The surface we are looking at is a largely helical patch on a SAV-6107-like HEPN domain-containing protein from Actinomycetota. It runs from a loop of small residues, across a stretch rich in alanine and threonine, to a hydrophobic cluster with charged side chains around its rim.

Here is the target: MPDFDVQVDINYLAKVVTEVRDLAETVRTYGRAGASTIAAATPTALHVIAAYLESEMRSWAHTDGTHARLFNEQLGGEAIRFPELRAVLTYVTPSPVSREVQQAELRAAGARLRAVAQELPSRMTTQSVPKFVSLIEEQAATVMEFADGLG

And here is the starting minibinder, 80 residues long: MSERTKELKAAYKKVKKENKKKEKELAKARALAAKGEPGAAELARRLYPIATHLNILKVVLRLQIIQAEERDERERRRRQ

The binder lays its second helix along this patch, while its first helix reaches the target around Gly34, Ala35 and Thr37. Every structure and every shift in binding that follows comes from computation, and none from experiment. We will go through a ranked series of variants, each made from the best design so far, which I call the incumbent, and compared with it. Mutated residues always belong to the binder, and the partners they touch to the target.

The first design changes Leu57 to Arg and Ile66 to Phe. Leu57 has no consistent partner, while Ile66 rests against the target's Lys131. Computed binding goes down sharply. The model cannot place the binder reliably, and with two mutations at once we cannot yet divide the blame.

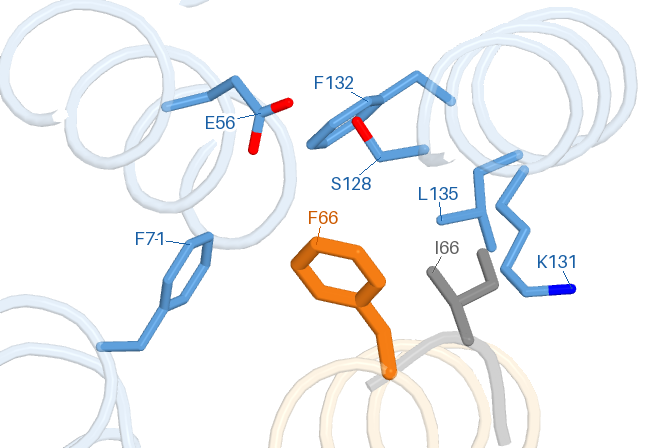
Ile66 to Phe near the target's Lys131, Phe132 and Leu135, with the old side chain gray, the new one orange and target residues blue. Here and below, any dashes link polar atoms that lie close in one sampled model; the text counts only contacts that most of the models share.

Now take Ile66 to Phe alone, again replacing the side chain that lies on Lys131. This design is predicted to bind far worse. The phenylalanine touches both Lys131 and Leu135, but the binder's Glu70 loses its hydrogen bond and packing with the target's Ser128. The ring may be too bulky to let the next helical turn settle.

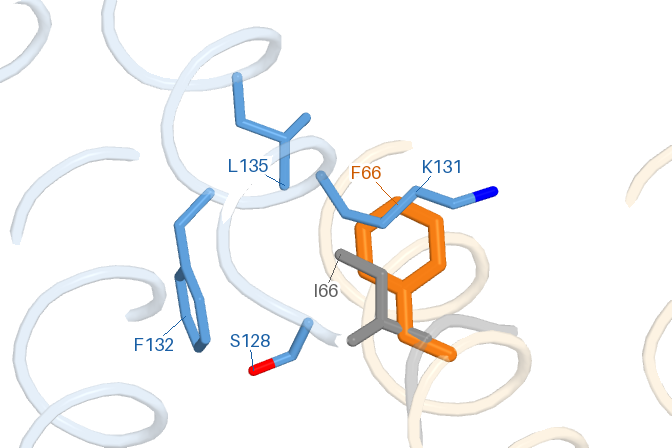
Ile66 to Phe among the target's Ser128, Lys131, Phe132 and Leu135.

Next comes Leu63 to Met. The leucine sits in the target's hydrophobic cluster, against Val48, Ile49, Tyr52, Phe132 and Leu135. By the model, the variant is much less likely to bind, and no dependable arrangement emerges. Methionine is also hydrophobic, so I suspect that leucine's branched shape matters here.

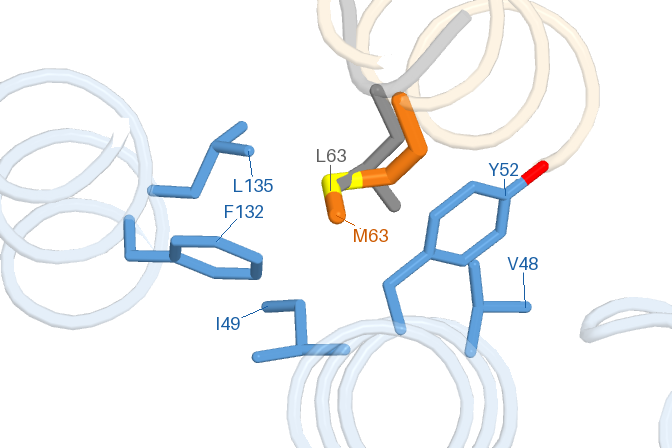
Leu63 to Met, with the target's Val48, Ile49, Tyr52, Phe132 and Leu135.

What about Leu57 to Arg by itself, where the leucine has no lasting contact with the target? Computed binding falls steeply, and the binder's position becomes uncertain. The contacts offer no explanation for this.

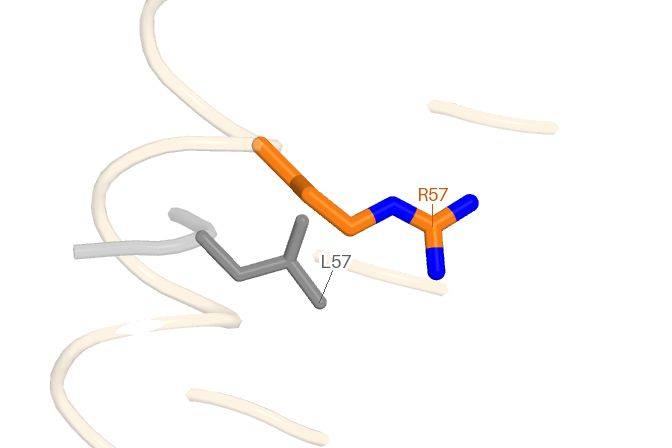
Leu57 to Arg, with no target residue near enough to draw.

We move to Leu63 to Tyr together with Arg77 to Tyr. Leu63 occupies the hydrophobic cluster, and Arg77 forms a salt bridge with the target's Asp3. The pair is predicted to bind much worse, with no trustworthy complex to inspect. A large ring with a hydroxyl could crowd the cluster, though neither mutation is isolated here.

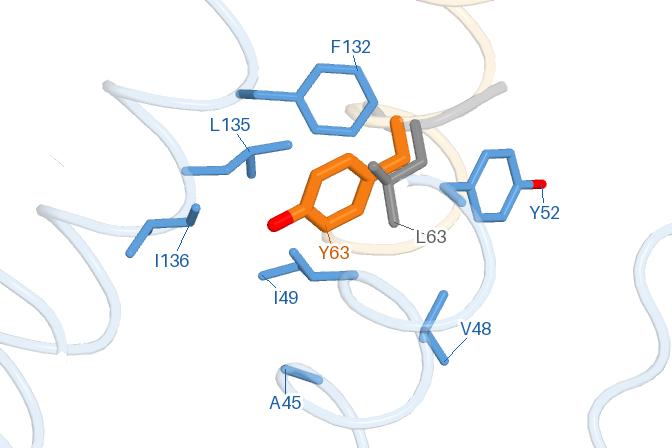
Leu63 to Tyr, laid onto the earlier design's pose, near the target's Val48, Ile49, Tyr52 and Phe132.

Another design combines Tyr48 to Leu and Glu70 to Leu. Tyr48 hydrogen bonds to the backbone of Gly34 and lies against Gly34 and Thr37. Glu70 hydrogen bonds to Ser128, close to the like charge of Glu56. The model finds binding far less likely and cannot settle on a placement. Leucine can supply neither hydrogen bond, which may outweigh any relief from repulsion.

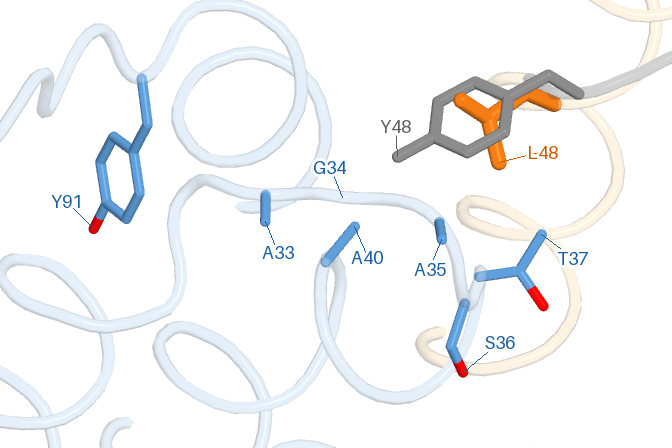
Tyr48 to Leu beside the target's Gly34, Ala35, Thr37 and Ala40.

Glu70 to Asp shortens that same acidic side chain near Ser128 and Glu56. Computed binding is about the same, so the starting design remains the incumbent. Asp70 lets go of Ser128 and stays near Glu56, while the binder's Ile66 picks up contact with Ser128. The loss and gain may roughly cancel.

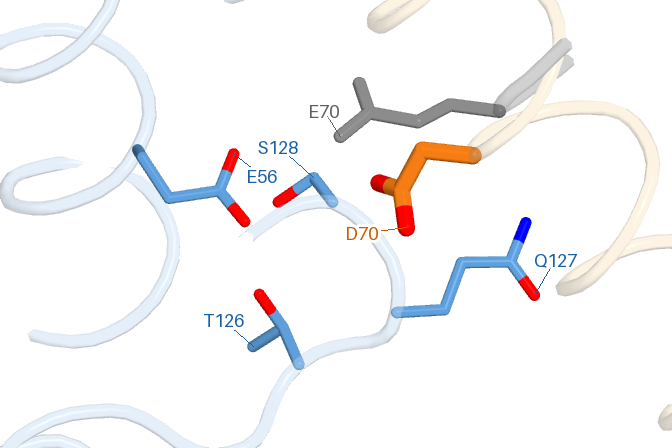
Glu70 to Asp near the target's Glu56, Thr126, Gln127 and Ser128.

Arg77 to Asp reverses the charge of the residue paired with the target's Asp3. The prediction hardly moves, and the mutation is not kept. Asp77 only grazes Met1, which suggests that this outlying salt bridge contributes little, as is common for exposed ion pairs.

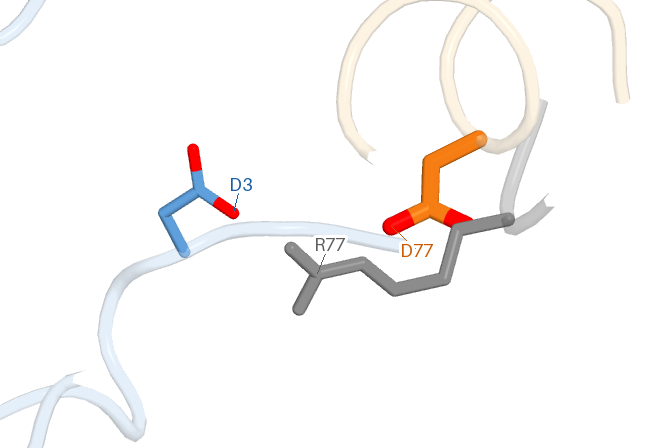
Arg77 to Asp, with the target's Asp3.

Now consider Tyr48 to Ser with Glu70 to His, replacing the hydrogen bond partners of Gly34 and Ser128. This design is predicted to bind far worse, and its docking is unresolved. Both new residues are polar, but serine probably lacks tyrosine's reach. The histidine may also share responsibility.

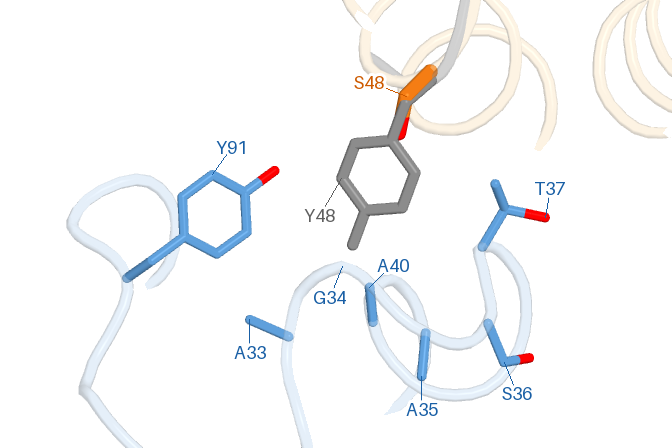
Tyr48 to Ser, superposed on the earlier design's pose, near the target's Gly34, Ala35 and Thr37.

The next design joins Leu57 to Arg with Glu70 to Asp. Recall that Leu57 has no regular partner and Glu70 meets Ser128 near Glu56. Computed binding goes up, and this becomes the incumbent, with both mutations carried forward.

Arg57 still has no stable contact, and Asp70 remains near Glu56. The additions are elsewhere: the binder's Arg30, Val60 and Gln64 now meet the target's Ala35, Phe82 and Tyr52, respectively. Perhaps the binder seats a little differently. Yet one mutation alone is very harmful and the other neutral, and the contacts do not tell us why the combination behaves this way.

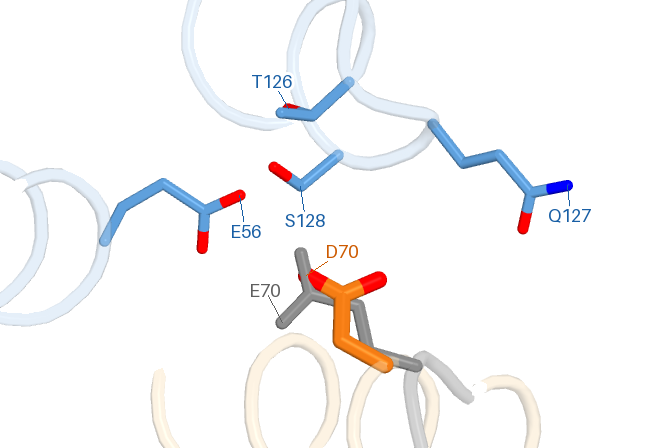
Glu70 to Asp in the paired design, beside the target's Glu56, Gln127 and Ser128.

On that background we change Pro49 to Ala. The proline, in the binder's second helix, just brushes the target's Leu89. By the model, this design is far more likely to bind, and it takes over as the incumbent. Ala49 has no persistent partner, but the binder's Asn55 gains a hydrogen bond to the backbone of Thr37. Proline lacks the amide hydrogen used in helical bonding, whereas alanine favors helices, so the benefit plausibly comes from a helix that presents its other residues better.

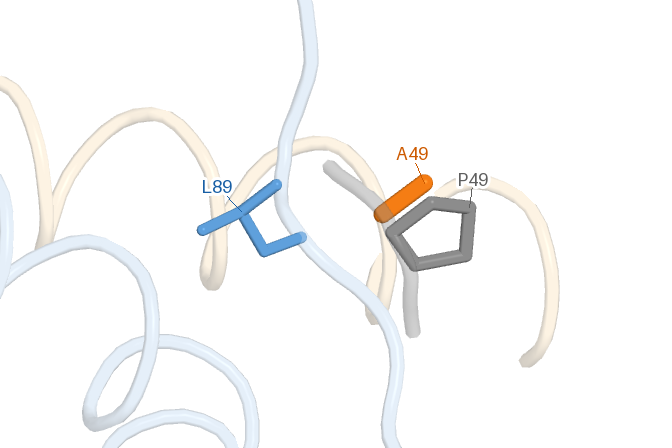
Pro49 to Ala, with the target's Leu89.

Then we have Ile56 to Lys. In the incumbent, the isoleucine nestles against Ala41, Thr44 and Val88. Predicted binding drops a long way. Lysine keeps Ala41 and Thr44 but loses Val88. The binder's Tyr48 also leaves Ala40, and the incumbent's hydrogen bonds from Asn55 to the Thr37 backbone and from Asp70 to Ser128 disappear. A charge on this mostly nonpolar surface seems to disturb the fit along the helix.

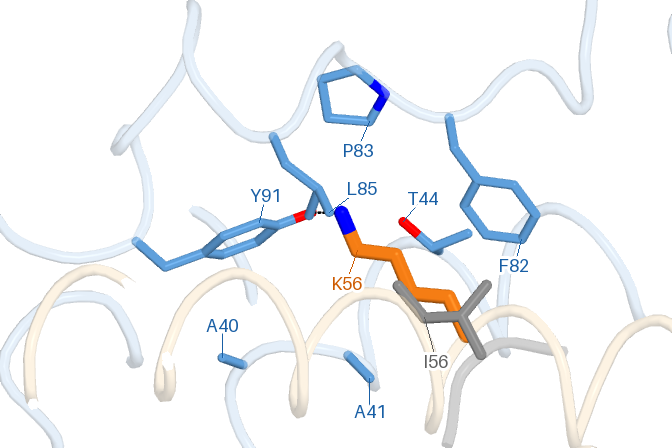
Ile56 to Lys near the target's Ala41, Thr44, Phe82 and Leu85.

Arg78 to Asn alters a residue near the binder's C terminus that does not regularly reach the target. Computed binding is essentially unchanged, and the incumbent stays. Asparagine finds no steady partner either, presumably because the position lies outside the working interface.

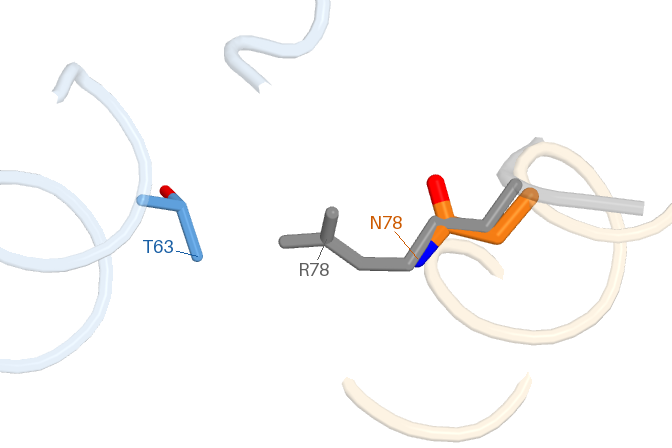
Arg78 to Asn, with the target's Thr63.

Now make the same substitution at another site, Arg62 to Asn. This arginine leans on Leu135 and forms a salt bridge with Glu138. The design is predicted to bind much worse. Asn62 still touches Leu135, but the salt bridge is gone, and the binder's Tyr48 and Ile66 lose Ala35 and Phe132, respectively. Arginine probably suits this rim because it can lie across a hydrophobic residue and still deliver a positive charge to an acid.

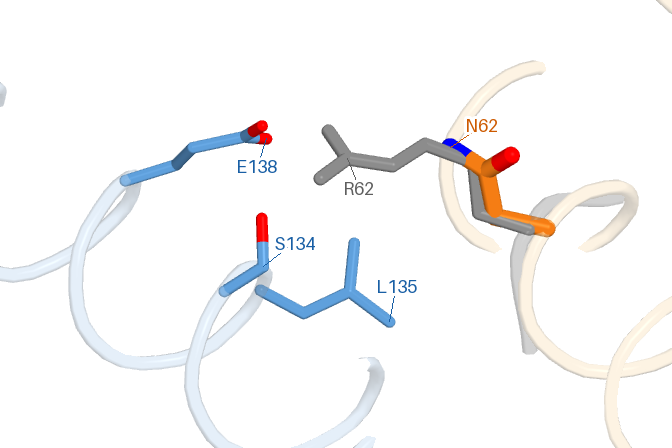
Arg62 to Asn beside the target's Ser134, Leu135 and Glu138.

Val59 to Ser arrives together with Glu69 to Lys. The valine contacts Ala45 and Leu135, and the glutamate pairs with Lys131. Binding becomes far less likely, by the model, which gives no reliable complex. Serine would put a hydroxyl against nonpolar residues, and lysine would face another lysine. Either could account for the loss.

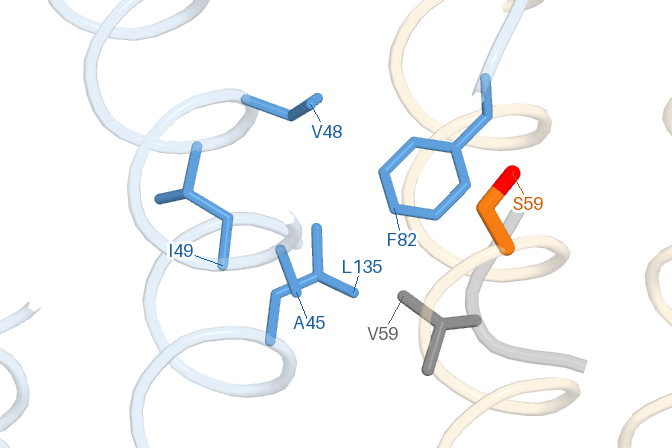
Val59 to Ser among the target's Ala45, Val48, Ile49, Phe82 and Leu135.

Here is Thr52 to Phe with Val60 to Ile. Thr52 sits over Ala40 and Ala41, and Val60 against the target's Val48. Computed binding goes down by a wide margin. Both positions keep their partners, with Phe52 adding Leu85 and Val88 and Ile60 adding Ile80, while the binder's Tyr48 loses Ala40. The added bulk may hinder close seating, though we cannot say at which position. Touching more of the target does not guarantee a better prediction.

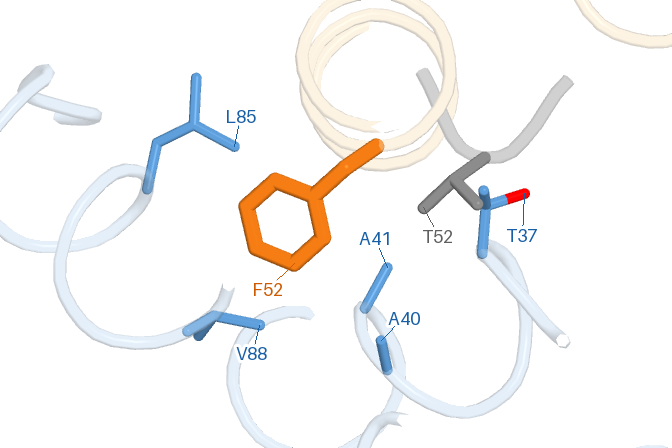
Thr52 to Phe near the target's Ala40, Ala41, Leu85 and Val88.

Next we pair Tyr48 to Asn with Leu63 to Phe. Tyr48 now covers Ala35, Thr37 and Ala40 while bonding to the Gly34 backbone, and Leu63 still fills the hydrophobic cluster. The variant is predicted to bind far worse and has no well-defined placement. Asparagine may be too short for one site, or phenylalanine too large for the other.

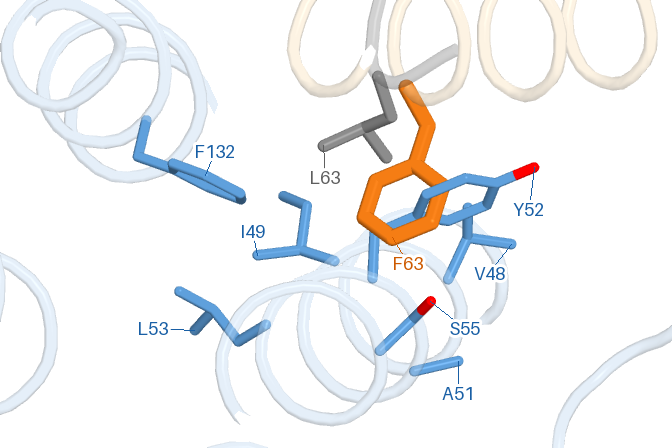
Leu63 to Phe, overlaid on the earlier design's pose, with the target's Val48, Ile49, Tyr52 and Phe132.

Tyr48 to Ala, by itself, removes the ring that lies on Ala35, Thr37 and Ala40 and the hydroxyl that bonds to Gly34. Computed binding falls heavily. Alanine scarcely reaches Thr37, and the binder shifts. Its Arg30 leaves Ala35 for the backbone of Gly34, and its Asn55 loses the backbone bond to Thr37. This single mutation suggests that the tyrosine holds this end of the binder in position, which fits the paired designs that replace it.

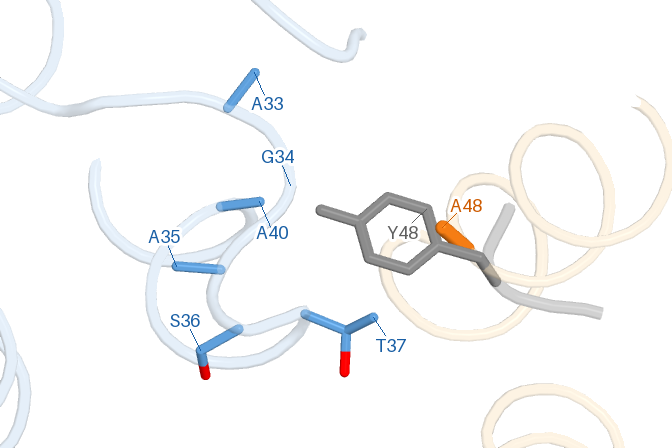
Tyr48 to Ala beside the target's Gly34, Ala35, Thr37 and Ala40.

We turn to Asn55 to Phe with Ile66 to Gln. Asn55 hydrogen bonds to both the side chain and backbone of Thr37 and touches Ile38. Ile66 rests on Ser128, Lys131 and Phe132. The model makes this design much less likely to bind and leaves its position in doubt. Phenylalanine cannot make those hydrogen bonds, and glutamine makes a hydrophobic contact polar, so both may contribute.

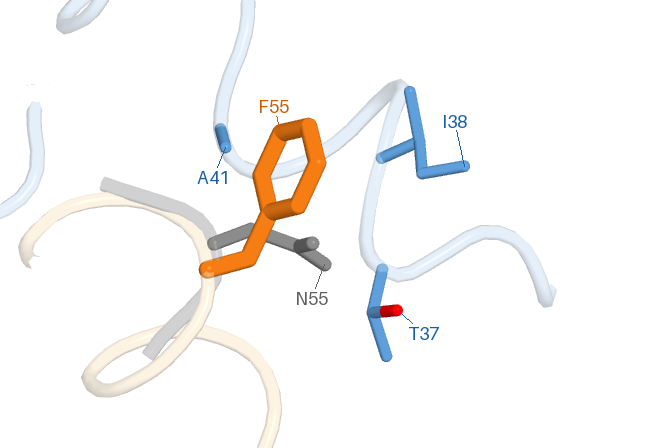
Asn55 to Phe, laid onto the earlier design's pose, near the target's Thr37, Ile38 and Ala41.

The best design overall, then, carries Pro49 to Ala, Leu57 to Arg and Glu70 to Asp. It is predicted to bind far better than the start, and its interface is modelled with confidence.

Here is its sequence: MSERTKELKAAYKKVKKENKKKEKELAKARALAAKGEPGAAELARRLYAIATHLNIRKVVLRLQIIQAEDRDERERRRRQ

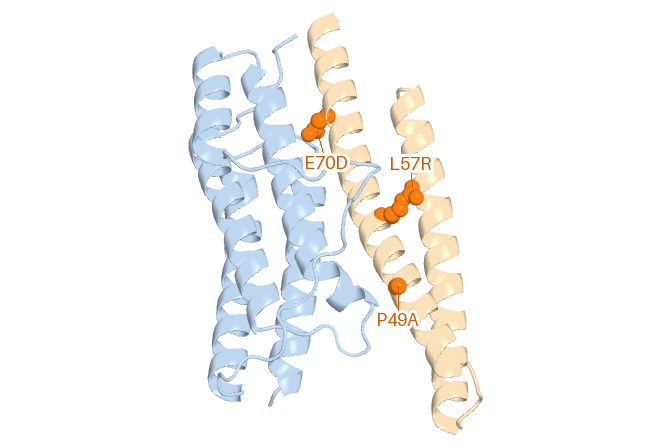
The whole final complex, with the target pale blue, the binder pale orange and the side chains that differ from the start as orange spheres.

So what does this target want from a binder? The predictions favor a helix with moderately sized aliphatic side chains along its center. On the binder, that means Ile56 over the target's Ala41 and Thr44, Leu63 in the cluster around Tyr52 and Phe132, and Ile66 against Lys131. Each is supported by a single mutation, as are Tyr48, whose ring and hydroxyl engage the target around Gly34, and Arg62, whose long, positive side chain reaches Glu138.

The predictions also favor keeping the binder's Asn55 for hydrogen bonds to Thr37, its compact Thr52, Val59 and Val60, and its acidic Glu69 opposite Lys131, although that evidence comes only from paired mutations. Alanine is preferred to proline at binder position 49, even without a contact of its own. Arg57 and Asp70 are favored as a pair, and positions 77 and 78 tolerate the substitutions tried.

What the predictions advise against is reshaping the binder's Leu63, even to methionine, putting a ring at 66 or a lysine at 56, trimming Tyr48, giving up the salt bridge at 62, or introducing Arg57 without Asp70.